Redesigning a nanobody against a Francisella ABM domain protein

The nanobody covered a surface of the Francisella ABM domain-containing protein where a helical stretch lies beside a β-strand. The helical part offered polar and charged side chains, the strand carried a row of glutamates, and hydrophobic residues lay between them.

Target sequence: MSEKIIVFVRLDSKNGRNSELYELAKKLIEPINSELGCIHYELGCNKDGTVFEVITFTDENSHKVHMDSKHVQNFLAEIKDLDVEIEIEKFKACT

Starting nanobody: QVQLVESGGGVVQAGGSLRLSCAASGSFFSIIQMAWYRQAPGNVRRLVAAISAGGSNTNYEDSVRGRFTISRDNAENTVSLQMNSLKPEDTAIYYCNVFVFREETGIMRNSWGQGTQVTVSS

Co-folded model of the target and the binder:
């Protein structure tokens, strides 16, 4: 039995195009929330325009399916000229 | 640090074929996506084809669909682009691009190859 996985994602355009990045990330809201293994998804940004995501998955396999999904793969292709650094941190339930 | 080595470019007559290859090397990364882009003179660089890490998702620019096939070799961390029925408008510099994840830092970023010239004569 796999434990829930909470993923925190920080995305930052190193060439100053965070507004464009955020607009592209908004396209992920509907398809991510439609993933069977997605429990919760939040997208936001801070005052500097840095983009943040918090995603809760049912298990580690659901996170892998998310990363290999068509909508995530299309997003990665769309942001390649935005010089995006993506920081990913995963959390498991503490026992 | 991912290093990309592209090969397979050259000059070919219209209607001909070429196969591009890109090998990714370096330490302690996992590949999330491999892709080919192209840039014709005076134009922006545009996606030609992309393939996911598992190989289950491919994406093609409309103008190459049915003529080009992207594939990857997991054992060699290599992505290839088979280009058939080449047209003069396919003339461009072709760039390999990979998105990688490094567990040590938790960072995901893409890297570009140096490019390989493809020239299709009429």
């Amino acid at each position: 039995m796999s434990e829930k996985i909470i993923v925190f994602v920080r995305l930052d355009s190193k060439n100053g195009r965070n507004s464009e990045l955020y607009e592209l990330a908004k396209k992920l809201i509907e398809p991510i929330n439609s993933e069977l293994g997605c429990i919760h998804y939040e997208l936001g940004c801070n005052k500097d325009g840095t983009v943040f995501e918090v995603i809760t998955f049912t298990d580690e396999n659901s996170h892998k399916v998310h990363m290999d999904s068509k909508h995530v793969q299309n997003f990665l292709a769309e942001i390649k000229d935005l010089d995006v650094e993506i920081e990913i941190e995963k959390f498991k339930a503490c026992t | 640090q991912v290093q990309l080595v592209e090969s397979g470019g050259g000059v070919v007559q219209a209607g001909g074929s070429l196969r591009l290859s890109c090998a990714a090397s370096g330490s302690f990364f996992s590949i999330i996506q491999m892709a080919w882009y192209r840039q014709a003179p005076g134009n922006v660089r545009r996606l030609v084809a992309a393939i996911s890490a598992g190989g289950s998702n491919t994406n093609y620019e409309d103008s190459v669909r049915g003529r080009f096939t992207i594939s990857r070799d997991n054992a060699e961390n290599t992505v290839s682009l088979q280009m058939n029925s080449l047209k003069p408008e396919d003339t461009a510099i072709y760039y390999c691009n990979v998105f990688v994840f490094r567990e040590e830092t938790g960072i995901m970023r893409n890297s570009w190859g140096q490019g390989t010239q493809v020239t299709v004569s009429s």

None of these nanobodies was made or assayed, so all structures and outcomes are computed predictions. Residues are numbered sequentially along each chain, not by an antibody scheme.

At the start, the binder's CDR1 and CDR2 loops met the helical part, while CDR3 paired with the strand. Each design introduced substitutions into the template, meaning the best nanobody so far.

The first design was G54→S/N57→T in CDR2. G54 had only grazed target D68, while N57 had hydrogen-bonded to the D68 backbone and rested against target K70. The pair was predicted to improve binding and became the template. S54 gained a hydrogen bond to D68, and T57 kept the old contacts while reaching target Q73. Either could have supplied the benefit.

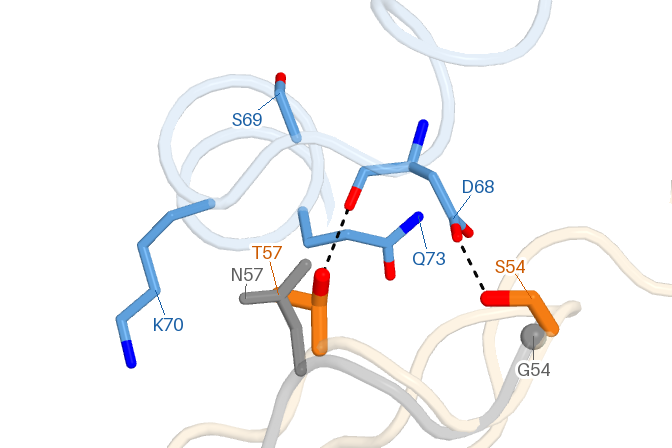
G54→S/N57→T near target D68, K70 and Q73, with old side chains in gray, new ones in orange and target residues in blue. Here and below, any dashes link polar atoms that lie close in one sampled model; a bond that most other predictions lack is treated as absent in the text.

In CDR1, Q33→E replaced a glutamine that hydrogen-bonded to target K80 and to the side chain and backbone of target Q73. The design scored below the template. E33 formed a salt bridge with K80 but lost the bonds to Q73, probably because a carboxylate cannot donate hydrogen bonds as an amide can.

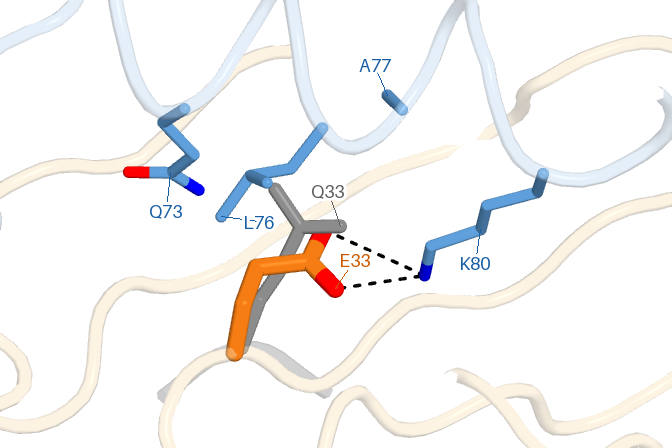
Q33→E with target Q73, L76 and K80.

G106→R altered a CDR3 residue whose backbone paired with that of target I88. Predicted binding improved, and the substitution was carried forward. R106 preserved the pairing, lay against target I88 and E89, and formed a salt bridge with E87. A long, positive side chain apparently suited this acidic strand.

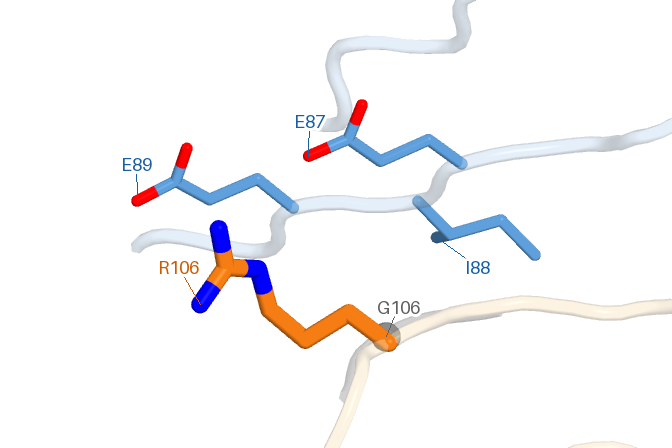
G106→R beside target E87, I88 and E89.

S52→D/I107→L changed a CDR2 serine hydrogen-bonded to target D68 and a CDR3 isoleucine lying across target E85 and E87. It ranked far worse than the template. L107 kept the same neighbors, but D52 put a negative charge beside D68. Repulsion was the likelier cause, although the substitutions were not separated.

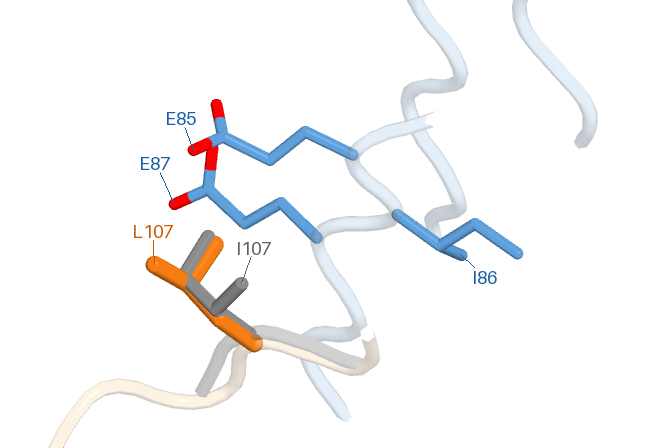
I107→L with target E85, I86 and E87.

Q33→L put a hydrocarbon in place of the amide bonded to target Q73 and K80. It was predicted to impair binding. Leucine nestled against target Q73 and L76, but the hydrogen bonds vanished, as did framework contacts with target A77 and D81. New backbone bonds from CDR2 apparently did not compensate.

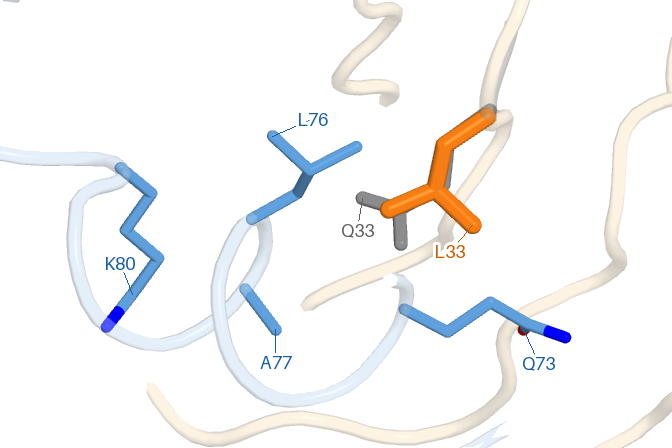
Q33→L among target Q73, L76, A77 and K80.

T57→P/R106→D replaced the threonine bonded to the target D68 backbone and the arginine paired with target E87. Predicted binding was greatly reduced. P57 made no lasting contact, and D106 kept only its backbone bond to target I88. Both the lost CDR2 contacts and an acid facing an acidic strand may have contributed.

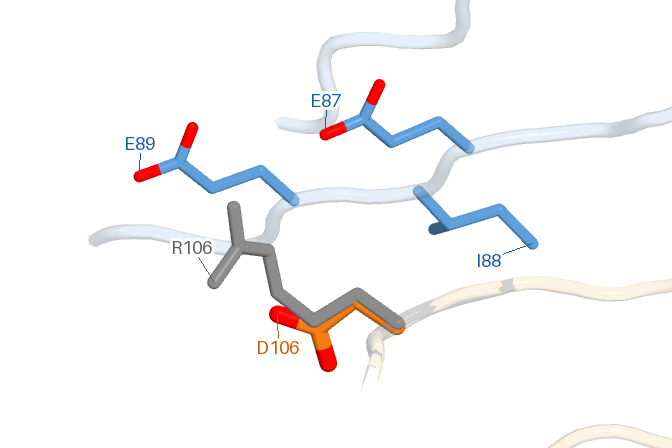
R106→D beside target E87, I88 and E89.

S52→D/N97→D changed the serine bonded to target D68 along with a CDR3 asparagine bonded to target K80. The design scored far below the template. D97 made a salt bridge with K80, but D52 again sat close to D68. The recurrence strengthened the case for repulsion without proving it.

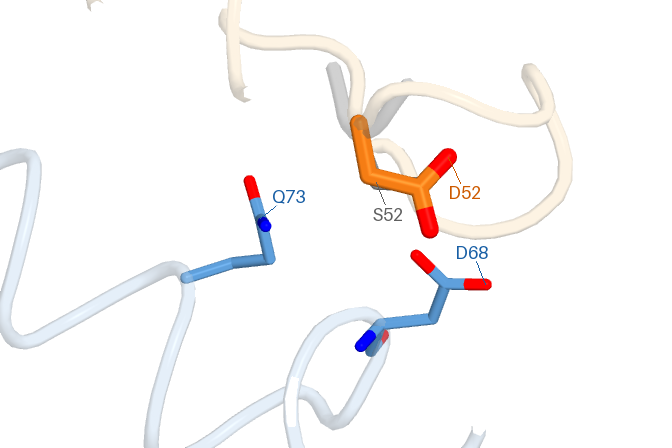
S52→D near target D68 and Q73.

In CDR3, N110→W replaced an asparagine that touched target K80 and hydrogen-bonded to its backbone. It was predicted to impair binding severely. The modelled arrangement was too uncertain to assign new contacts, so crowding by the large ring remained only a possible explanation.

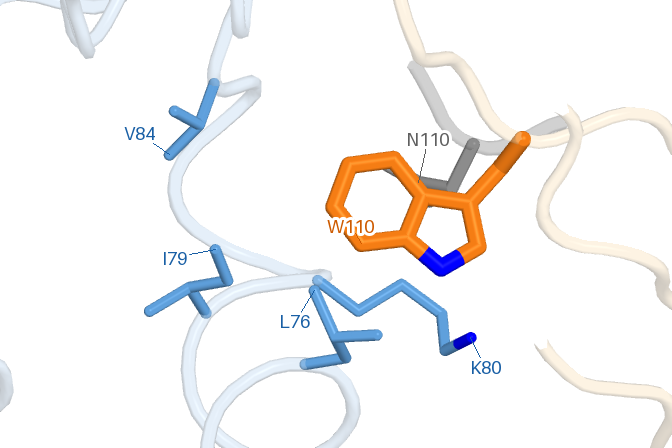
N110→W with target L76, I79, K80 and V84.

Q33→N/R106→G shortened the amide bonded to target Q73 and K80 and removed the side chain paired with target E87. It ranked far worse than the template. N33 still bonded to the Q73 side chain, but no longer to its backbone or to K80, and G106 retained only backbone pairing. Undoing the earlier arginine gain probably explained part of the decline, and the shorter amide may have added to it.

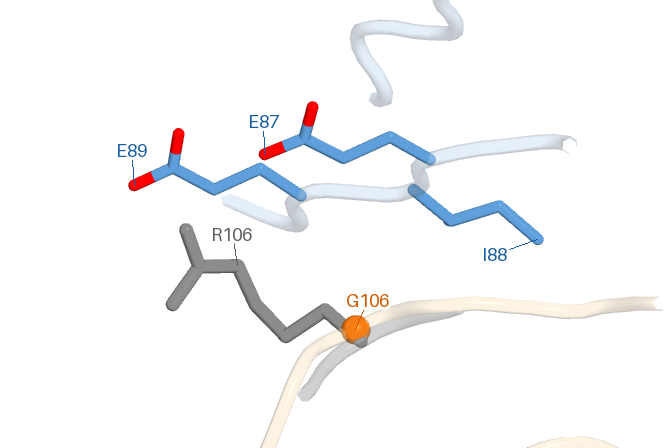
R106→G beside target E87, I88 and E89.

F101→V exchanged a CDR3 ring that leaned on target I88 for a smaller hydrophobe. Predicted binding was sharply reduced. Valine had no stable hold on the target, binder R106 lost its backbone bond to I88, and binder M108 lost contact with target L76. The ring thus seemed to help seat the surrounding loop.

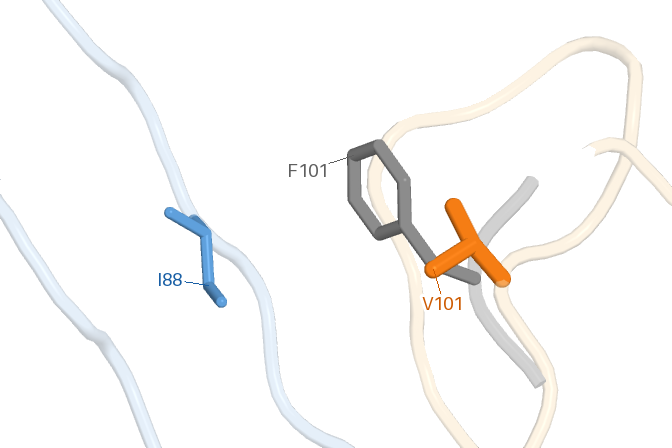
F101→V near target I88.

I32→W/R109→Y changed a CDR1 residue whose backbone bonded to target Q73 and a CDR3 arginine that formed a salt bridge with target D83 and touched E85. The design scored far below the template. W32 reached target M67 and I88 but lost the backbone bond, while Y109 only brushed target V84. Either polar loss could have outweighed the added hydrophobic contact.

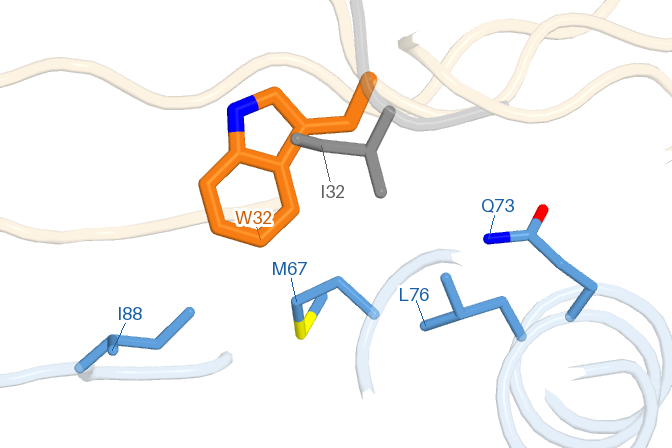
I32→W among target M67, Q73, L76 and I88.

F99→Y added a hydroxyl to the CDR3 ring seated against target L76, I79, K80 and I86. It ranked worse than the template. Y99 no longer touched I86, and binder L47 lost contact with target A77. The hydroxyl found no bonding partner on the target and may have fitted poorly in this largely nonpolar patch.

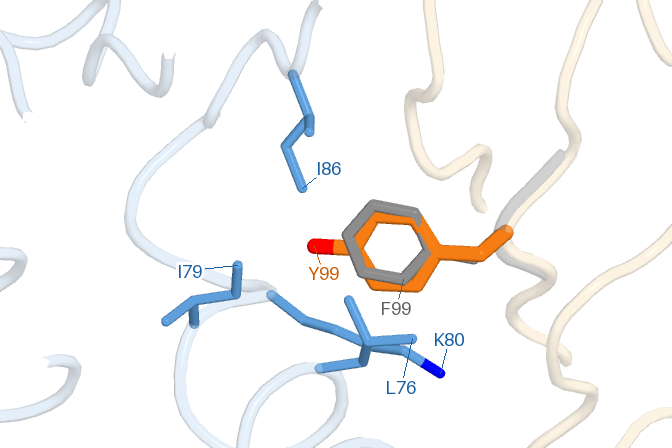
F99→Y with target L76, I79, K80 and I86.

F99→W placed an indole in that same patch. It was predicted to improve binding and joined the template. W99 kept contact with target L76, I79 and I86 and hydrogen-bonded to the L76 backbone. Elsewhere, binder Q33 reached L76 and binder M108 reached target M67, although framework contacts with target A77 lapsed. Unlike tyrosine, tryptophan apparently placed its donor usefully while preserving the hydrophobic fit.

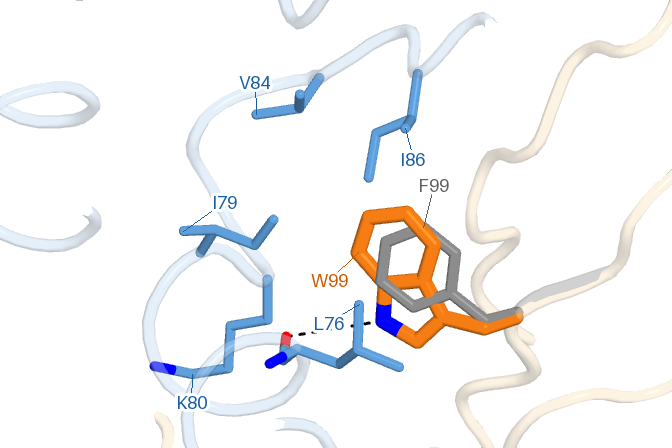
F99→W with target L76, I79, K80, V84 and I86.

S54→I replaced a CDR2 serine that bonded to target D68 through both side chain and backbone. Predicted binding was essentially unchanged, and the template kept serine. I54 simply rested against D68, suggesting that those hydrogen bonds were dispensable or that the new contact offset their loss.

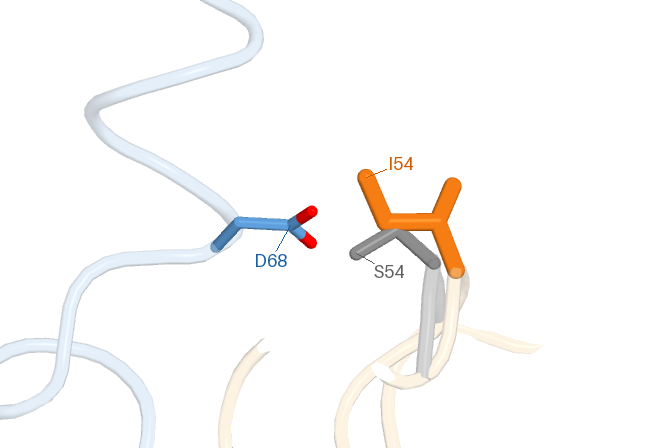
S54→I next to target D68.

I107→F introduced a ring where isoleucine lay across target E85 and E87. The design scored below the template. F107 touched the same residues, so its own contacts did not explain the result. Binder R109 lost its salt bridge with target D83, perhaps reflecting a disturbance along the loop.

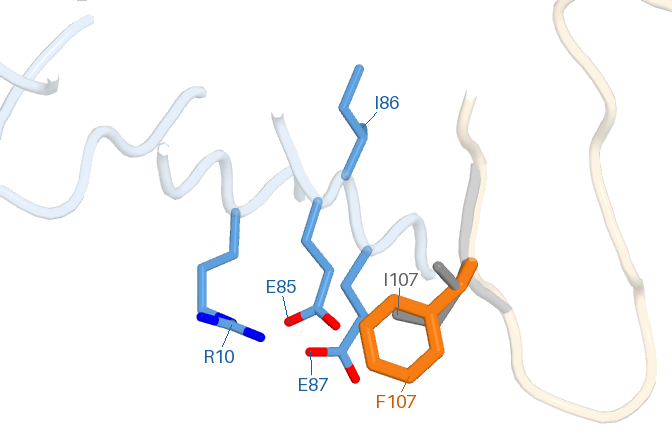
I107→F with target R10, E85, I86 and E87.

R106→K exchanged the arginine, by then salt-bridged to target E87 and E89, for another basic residue. The design ranked about level with the template, which kept arginine. K106 retained only the backbone bond to target I88, and binder R109 lost its bridge to target E85. General charge attraction may therefore have mattered more here than any particular salt bridge.

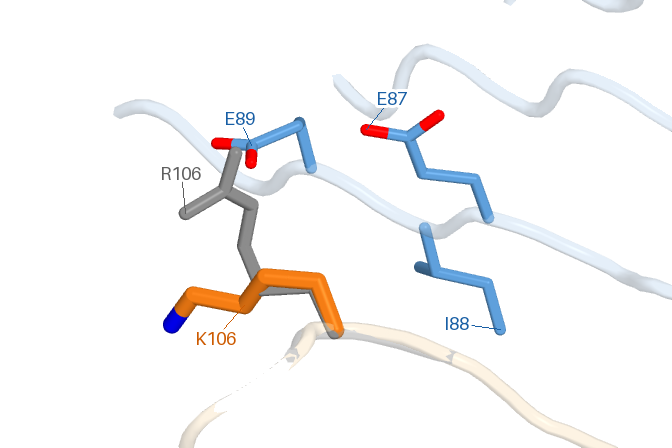
R106→K beside target E87, I88 and E89.

S56→T/I107→P changed a CDR2 serine bonded to target D68 and the isoleucine spanning target E85 and E87. Predicted binding was greatly reduced. T56 kept its bond, but P107 lost E85, and neighboring R106 lost its backbone bond to target I88. Proline plausibly distorted the strand pairing, though its effect was not isolated.

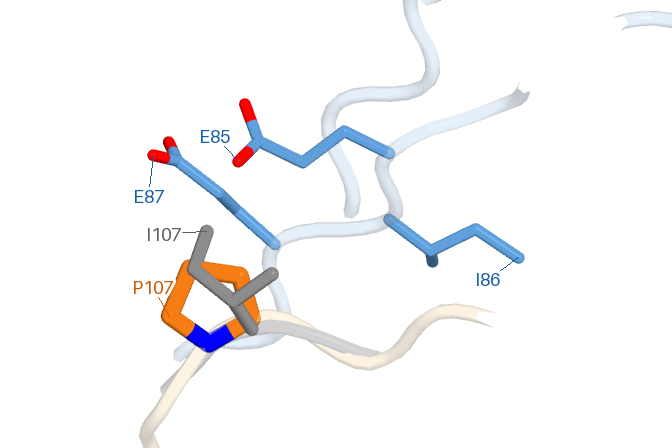
I107→P with target E85, I86 and E87.

The best design overall carried G54→S/N57→T/F99→W/G106→R. It ranked far better than the starting nanobody, and its interface was predicted with confidence.

Final nanobody: QVQLVESGGGVVQAGGSLRLSCAASGSFFSIIQMAWYRQAPGNVRRLVAAISASGSTTNYEDSVRGRFTISRDNAENTVSLQMNSLKPEDTAIYYCNVWVFREETRIMRNSWGQGTQVTVSS

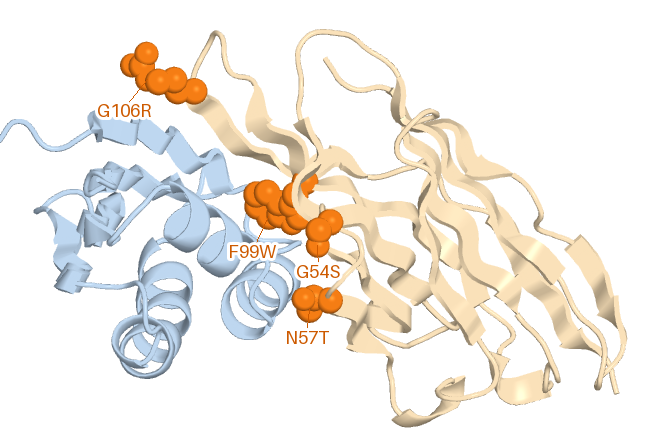
The final complex, with the target in pale blue, the nanobody in pale orange and the substituted side chains as orange spheres.

Overall, the predictions favored a CDR3 that paired with target I86 and I88 through the backbones of M108 and residue 106, and covered the adjacent hydrophobic patch with W99, F101 and M108. Position 106 preferred a positive side chain, either arginine or lysine. Tyrosine at 99, valine at 101, phenylalanine at 107 and tryptophan at 110 were each disfavored. I107 and N110 were best retained, as was R109 on less direct evidence.

Against the helical part, the predictions favored glutamine at binder position 33 for bonding to target Q73, and small, neutral hydrogen-bonding residues at 52, 56 and 57 around target D68, with more latitude at 54. The paired substitutions also suggested avoiding proline at 57 or 107, and acids facing target D68 or the glutamate-rich strand.